# Fitting a nanobody to a helical face of an HPt domain

How does a protein cover a greasy surface that has polar groups set into it and charges around it? Burying nonpolar side chains is favourable, but every polar group stripped of water needs a new partner. The largely helical site on our target, an HPt domain-containing protein from Persicobacter, poses this problem.

Target sequence: MSKLTDLTYLKSVCDGDSSFMTEMIETFLQGTPEIIDQLKVACKNQNWAEVGAVAHKVKPSITFMGIESMKDLILDIEHSGKDARNVEKLLGKIEEFENGCEMAYQELRETIAEINA

Starting binder, a nanobody: DVQLVESGGGLVQPGGSLRLSCAASGRSLSNYIMGWFRQAPGKEREFVVAIYGDVIIDDAVSLEGRFTISRDNAKNTVYLQINSLRPEDTAVYYCASARGNWLRFGDSESLIDYWGQGTLVTVSS

This is the structural model for those sequences.
């Protein structure tokens, strides 16, 4: 069974505090859908600089949740926005990122349930 | 009780560099977001850069990468390296800390749990 998320780094930042680790995961779960909506809106409005800025802001979440499989994708979204390059495919990349995040949400909710068990 | 104390401010020539320090006391802040804000005369306080764990979580795009944050958890201290200083960088620089929402740290000062008293950086012409 292969996990999308790897919480080793998050555990080290939280110094073994399970309640704080849950809080960090909840921050991701509650905040990221809004950020993805912002990416989609900015992209549909052809505001490429805003796509780059919002993607930049979400990158740390990929590191904290340990979603290595999506690291190159979010960097590509960020650079495509900043440089206004390959923008015709950008919405599709954002939707790919959204789908990956939704799979991560399911994993992380299970992780919270395991922490609280 | 937590206290944040900045140091390292002073007068510097344009193009110069300066390293600010923020020493925390009262508790370990290793699992807190640490960041820097600045306030130029007559302006609102603005976000500069923040770090959480070993990850730089945000930095102001308008500063063009000239500001670099780092931390030393053993010393409970965070640093701001300021390079290629310009007269418009003249400001009081504040250390700030918050627990929790790394996605919004720089967006609202109401999210900040602790503020330092500030250190003045003056860039002469």
């Amino acid at each position: 069974m292969s996990k999308l998320t790897d919480l080793t780094y998050l555990k080290s930042v939280c110094d073994g505090d399970s309640s704080f680790m849950t809080e960090m995961i909840e921050t991701f779960l509650q905040g990221t859908p809004e950020i993805i909506d912002q990416l989609k809106v900015a992209c549909k409005n052809q505001n490429w600089a805003e796509v780059g800025a919002v993607a930049h802001k979400v990158k740390p979440s990929i590191t904290f949740m340990g979603i290595e499989s999506m690291k190159d994708l979010i960097l590509d979204i960020e650079h495509s926005g900043k440089d206004a390059r390959n923008v015709e495919k950008l919405l599709g990349k954002i939707e790919e990122f959204e789908n990956g995040c939704e799979m991560a949400y399911q994993e992380l909710r299970e992780t919270i349930a395991e922490i609280n068990a | 009780d937590v206290q944040l104390v900045e140091s390292g401010g002073g007068l510097v020539q344009p193009g110069g560099s300066l390293r600010l320090s923020c020493a925390a006391s009262g508790r370990s802040l290793s699992n807190y977001i640490m960041g820097w804000f600045r306030q130029a005369p007559g302006k609102e306080r603005e976000f500069v850069v923040a770090i959480y764990g070993d990850v730089i979580i945000d930095d102001a795009v308008s500063l063009e990468g000239r500001f670099t944050i780092s931390r030393d958890n053993a010393k409970n201290t965070v640093y701001l390296q300021i390079n290629s200083l310009r007269p418009e960088d003249t400001a009081v620089y504040y250390c700030a800390s918050a627990r929790g929402n790394w996605l919004r740290f720089g967006d609202s000062e109401s999210l900040i749990d602790y503020w330092g008293q500030g250190t003045l950086v003056t860039v002469s012409s």

Residues are numbered sequentially along each chain, not by an antibody scheme. Every structure and change in binding here is computed rather than measured. Each round builds on the best design so far.

## Round 1: V55->R

Binder V55, in the CDR2 loop, rests against target Y9, P60 and F64. True or false: with V55->R, the nanobody binds less well?

Result: True, it is predicted to bind less well, so valine stays. Arginine keeps contact with target Y9 and adds a backbone hydrogen bond there, but leaves P60 and F64. A long, charged side chain probably suits this nonpolar patch poorly.

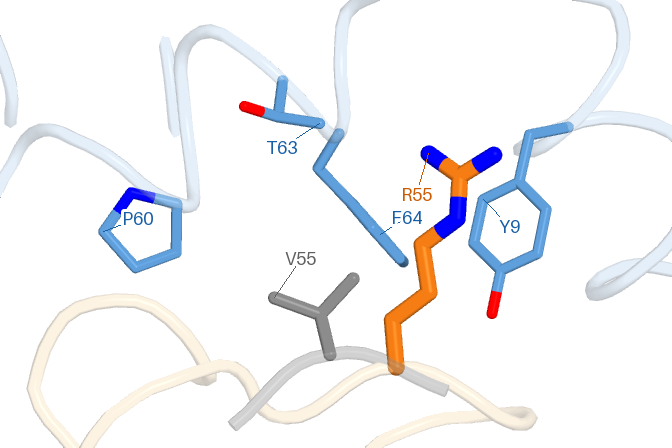
V55->R beside target Y9, P60, T63 and F64, with the old side chain gray, the new one orange and target residues blue. The close-ups each come from a single predicted structure, whose polar contacts are dashed; the text goes by what most predictions agree on, which may be fewer bonds.

## Round 2: W102->Y

Binder W102, in CDR3, contacts target M24, T27, F28, S61 and F64, hydrogen-bonding to S61. How would you characterise the outcome of W102->Y?

Result: Improved predicted binding, and tyrosine is carried forward. It loses target F28 but retains the rest, hydrogen bond included, while binder L103 gains target T27. The smaller ring may settle more comfortably here.

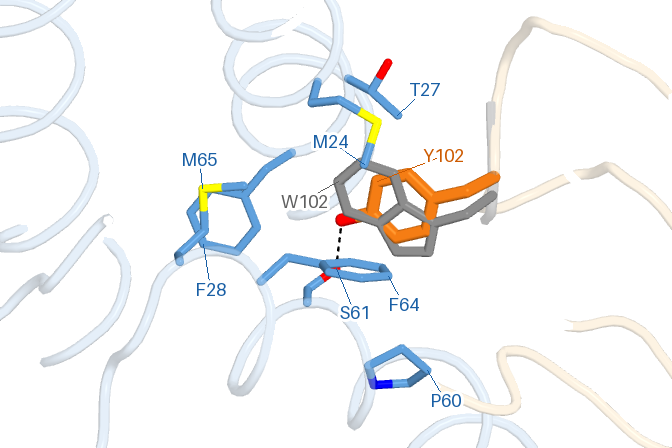
W102->Y among target M24, T27, F28, S61 and F64.

## Round 3: G53->A

Binder G53, in CDR2, only grazes target Y9 and V13. How does G53->A affect the thermodynamic favourability of binding?

Result: In the prediction it is essentially unaffected, and glycine stays. Alanine meets target V13, but other contacts disappear, including binder D54's backbone hydrogen bond to target Y9. Gains and losses plausibly cancel.

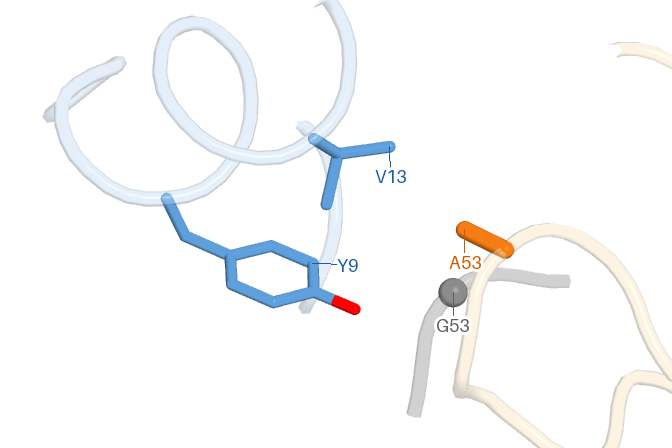
G53->A beside target Y9 and V13.

## Round 4: Y102->T/D107->Y

Binder Y102 lies against target M24, T27, S61 and F64, while D107, also in CDR3, forms a salt bridge with target K57. Does Y102->T/D107->Y reduce affinity?

Result: Yes, predicted affinity falls sharply, and neither replacement is kept. The binder can no longer be placed reliably, so its new contacts are unknown. Losing the ring, the charge pair or both could be responsible.

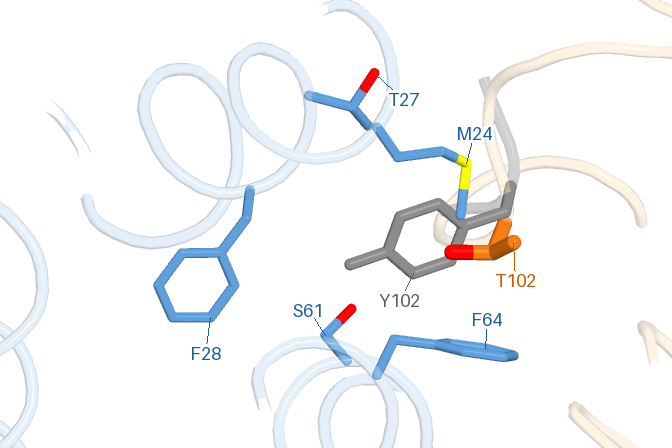
Y102->T among target M24, T27, F28, S61 and F64.

## Round 5: I57->L/D107->E

Binder I57, in CDR2, touches target P60 and F64, and binder D107 pairs with target K57. Would you say I57->L/D107->E weakens or strengthens the grip?

Result: It strengthens the modelled grip, and both replacements are kept. Leucine touches only P60, glutamate preserves the salt bridge, and binder V55 gains target T63. A small adjustment in packing may help, but neither replacement can be credited alone.

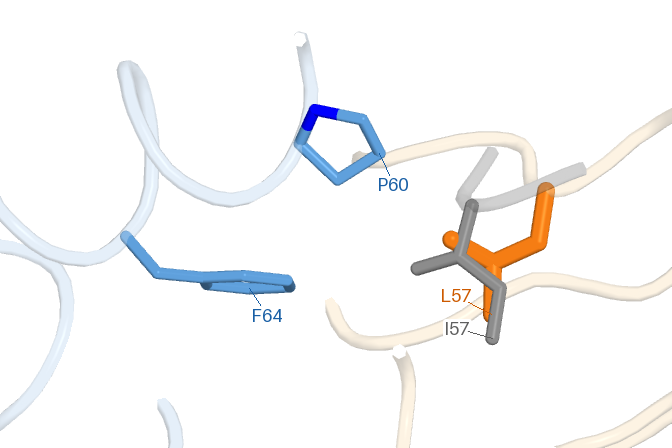
I57->L beside target P60 and F64.

## Round 6: Y52->I

Binder Y52, in CDR2, spans target V13, F20, M24 and F64. Consider Y52->I: does it raise, lower or preserve binding?

Result: It raises predicted binding, and isoleucine is adopted. It contacts only M24 and F64, while binder R99 now leans on target E23 and binder Y102 moves its hydrogen bond from target S61 to the M24 backbone. Perhaps a compact side chain lets neighbouring residues sit better, despite touching less itself.

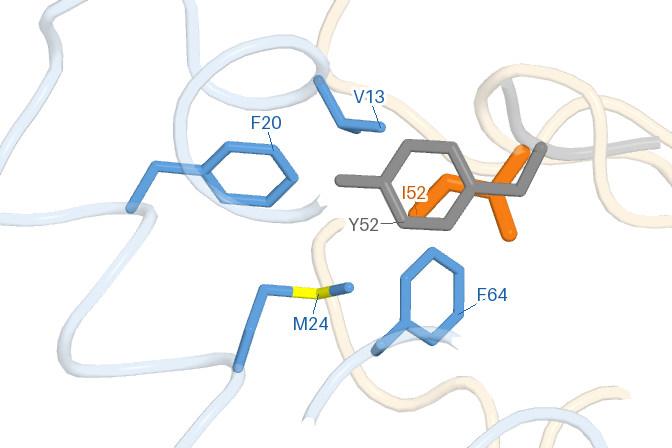
Y52->I among target V13, F20, M24 and F64.

## Round 7: D59->L

In the best design so far, D59 of CDR2 just brushes target H56. True or false: with D59->L, the nanobody binds less well?

Result: False, it is predicted to bind about as well, and aspartate stays. Leucine hardly reaches H56 either, so it probably buries little of its nonpolar surface.

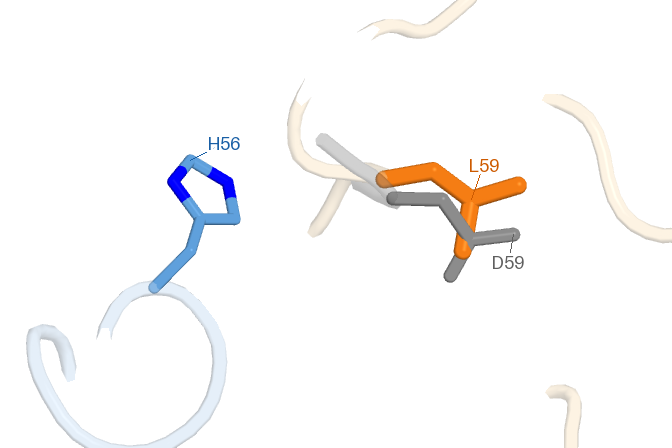
D59->L near target H56.

## Round 8: E107->D

Binder E107 holds the salt bridge to target K57. How would you characterise the outcome of the reversal E107->D?

Result: Essentially unchanged predicted binding, so glutamate remains. Aspartate makes the same bridge, suggesting that either length of acidic side chain serves.

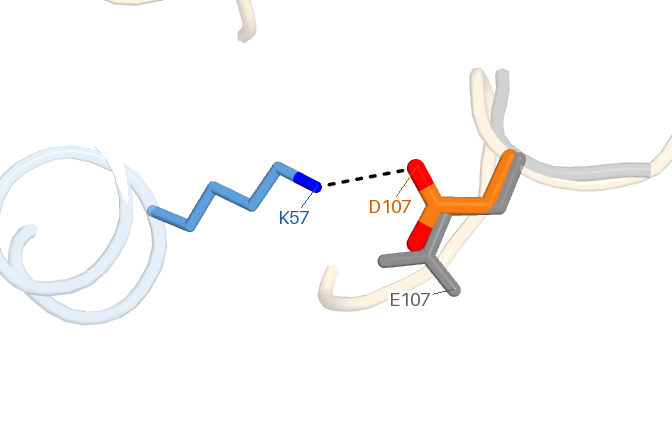
E107->D beside target K57.

## Round 9: D59->N

Binder D59 carries a negative charge at the fringe of target H56. How does the neutralising replacement D59->N affect the favourability of binding?

Result: Computed favourability stays about level, and aspartate is retained. Asparagine is similarly marginal to H56. Together with the leucine result, this suggests that the charge contributes little.

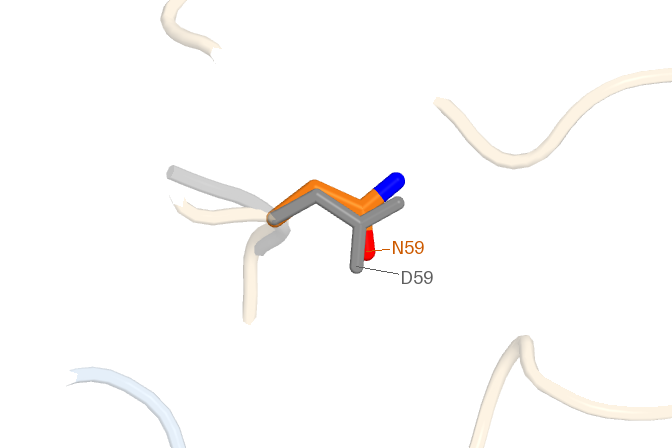
D59->N, with no target residue close enough to be drawn.

## Round 10: I52->L/G53->E

Binder I52 sits against target M24 and F64, while binder G53 skims target Y9 and V13. Does I52->L/G53->E reduce affinity?

Result: Yes, predicted affinity decreases, and both replacements are dropped. Leucine keeps M24 and F64, and glutamate reaches V13, but binder D54 loses its hydrogen bond to target Y9, and binder R99 its packing against target E23. Alanine at 53 loses that same bond without a net penalty, so the cost may lie in placing a charge beside nonpolar V13, or in leucine's different branching.

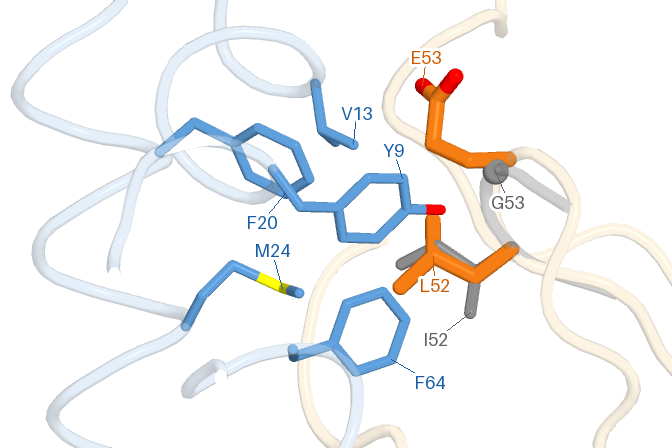
I52->L/G53->E among target Y9, V13, F20, M24 and F64.

## Round 11: L57->I

Binder L57 rests on target P60. Would you expect the reversal L57->I to weaken or strengthen the grip?

Result: Neither, the modelled grip is essentially unchanged, and leucine stays. Isoleucine makes no consistent target contact, so touching P60 from here seems dispensable. Since either half of round 5 can now be undone with little effect, that gain remains unassigned.

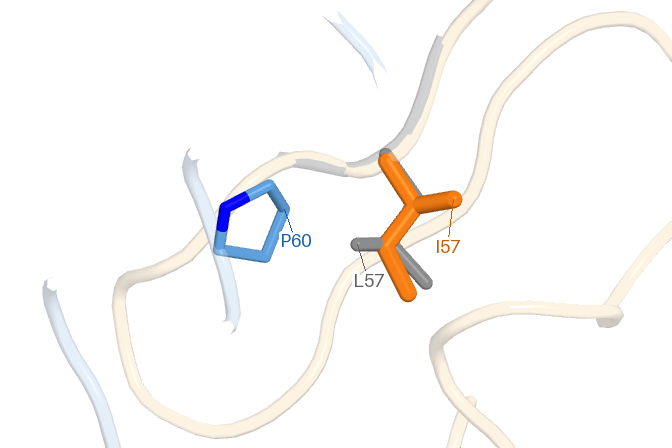
L57->I near target P60.

## Round 12: L103->I

Binder L103, in CDR3, lies along target T27 and G31. Consider L103->I: does it raise, lower or preserve binding?

Result: It roughly preserves predicted binding, and leucine remains. Isoleucine keeps both contacts and adds target I35, while binder R99 stops packing against target E23. This stretch of helix apparently accepts either shape.

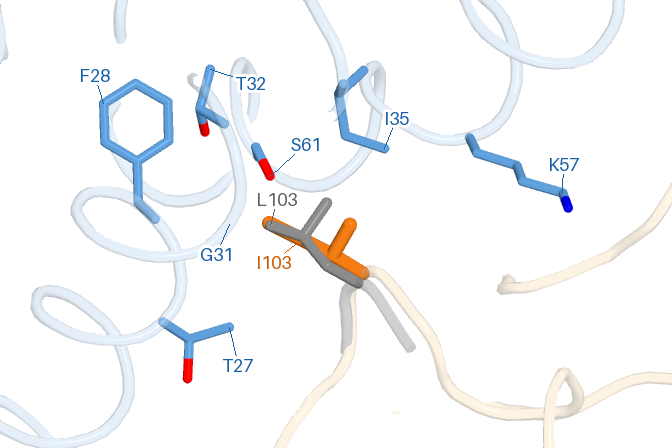
L103->I with target residues including T27, G31 and I35.

## Round 13: Y102->N

Binder Y102 hydrogen-bonds to the target's M24 backbone and nestles among M24, T27, S61 and F64. True or false: with Y102->N, the nanobody binds less well?

Result: True, it is predicted to bind far less well, so tyrosine stays. Asparagine finds no lasting target contact, and binder R99 loses a salt bridge to target D17. A short amide probably cannot fill the ring's space, which may unsettle the rest of CDR3.

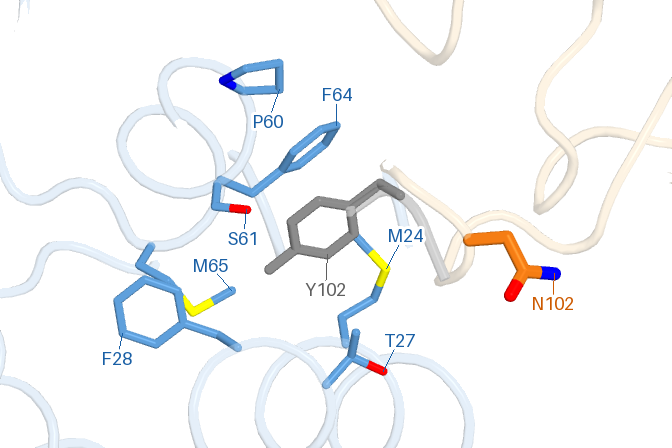
Y102->N among target M24, T27, F28, S61 and F64.

## Round 14: G100->A

Binder G100, in CDR3, makes only glancing contact with target F20, M24 and T27. How would you characterise the outcome of G100->A?

Result: Predicted binding is about the same, and glycine stays. Alanine contacts target F20, E23 and M24 and makes a backbone hydrogen bond to T27. The contacts do not explain why these additions bring no benefit.

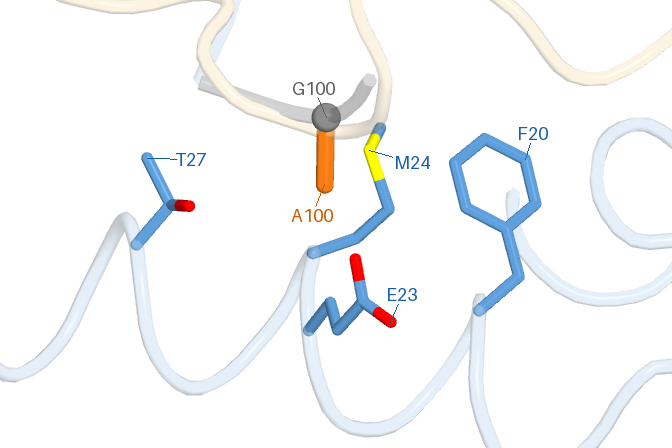
G100->A among target F20, E23, M24 and T27.

## Round 15: Y102->L

Binder Y102 both covers target M24, T27, S61 and F64 and hydrogen-bonds to the M24 backbone. How does the nonpolar replacement Y102->L affect the favourability of binding?

Result: Computed favourability goes down steeply, and tyrosine is retained. Leucine touches only M24 and F64, without the hydrogen bond, and binder I52 trades target M24 for V13. Hydrophobicity alone seems insufficient: tyrosine and tryptophan both offer a flat ring and a hydrogen-bond donor.

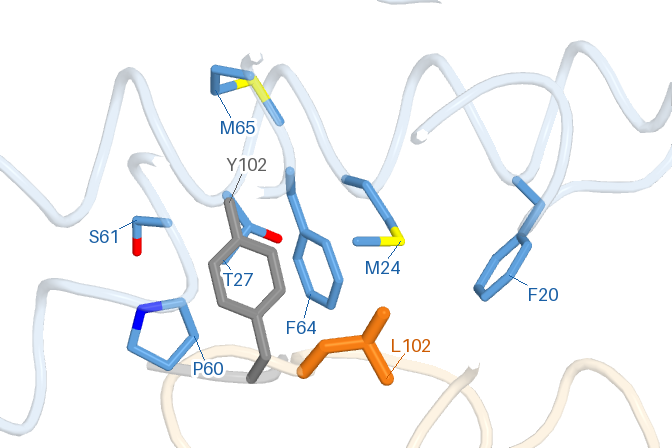
Y102->L among target F20, M24, T27, S61 and F64.

## Round 16: L57->K

Binder L57 touches target P60, near the target's own K57. Would you say L57->K weakens or strengthens the grip?

Result: It greatly weakens the predicted grip, so leucine stays. The new lysine leaves P60 and just brushes target K57. Binder I52 loses target M24, and binder Y102's hydrogen bond returns to target S61. Because isoleucine gives up P60 with little effect, repulsion between the lysines is a likelier cause than that lost contact.

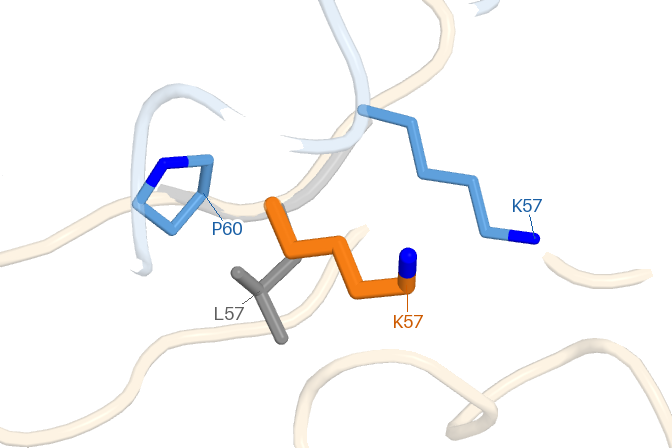
Binder L57->K near target K57 and P60.

## What this target wants from a binder

The best design overall carries Y52->I/I57->L/W102->Y/D107->E. It is predicted to bind far better than the start, with a confidently modelled interface.

Final sequence: DVQLVESGGGLVQPGGSLRLSCAASGRSLSNYIMGWFRQAPGKEREFVVAIIGDVILDDAVSLEGRFTISRDNAKNTVYLQINSLRPEDTAVYYCASARGNYLRFGESESLIDYWGQGTLVTVSS

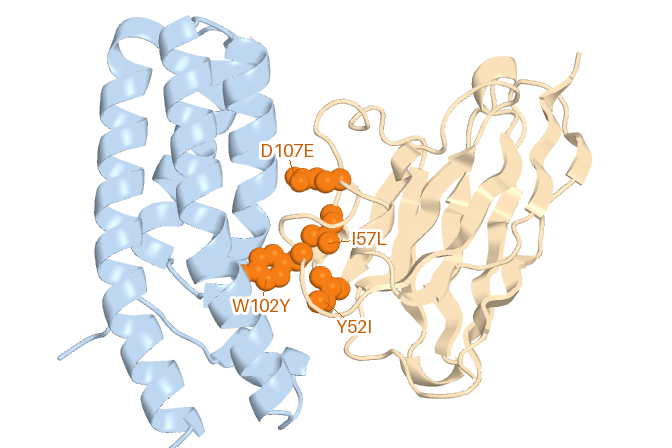
The final complex, with the target pale blue, the binder pale orange and side chains that differ from the start as orange spheres.

The predictions favour an aromatic hydrogen-bond donor at binder position 102, tyrosine ahead of tryptophan, against target M24, T27, S61 and F64. In CDR2 they favour compact nonpolar side chains: I52 on target M24 and F64, V55 on target Y9, P60, T63 and F64, and leucine or isoleucine at 57. Around this centre, binder R99 pairs with target D17 and E23, and either acidic residue at 107 pairs with target K57.

The predictions argue against asparagine or leucine at binder position 102, positive charge at 55 or 57, and the combination I52->L/G53->E. Positions 59, 100 and 103 tolerate the replacements tried without gaining from them, so extra contacts alone are no promise of better predicted binding.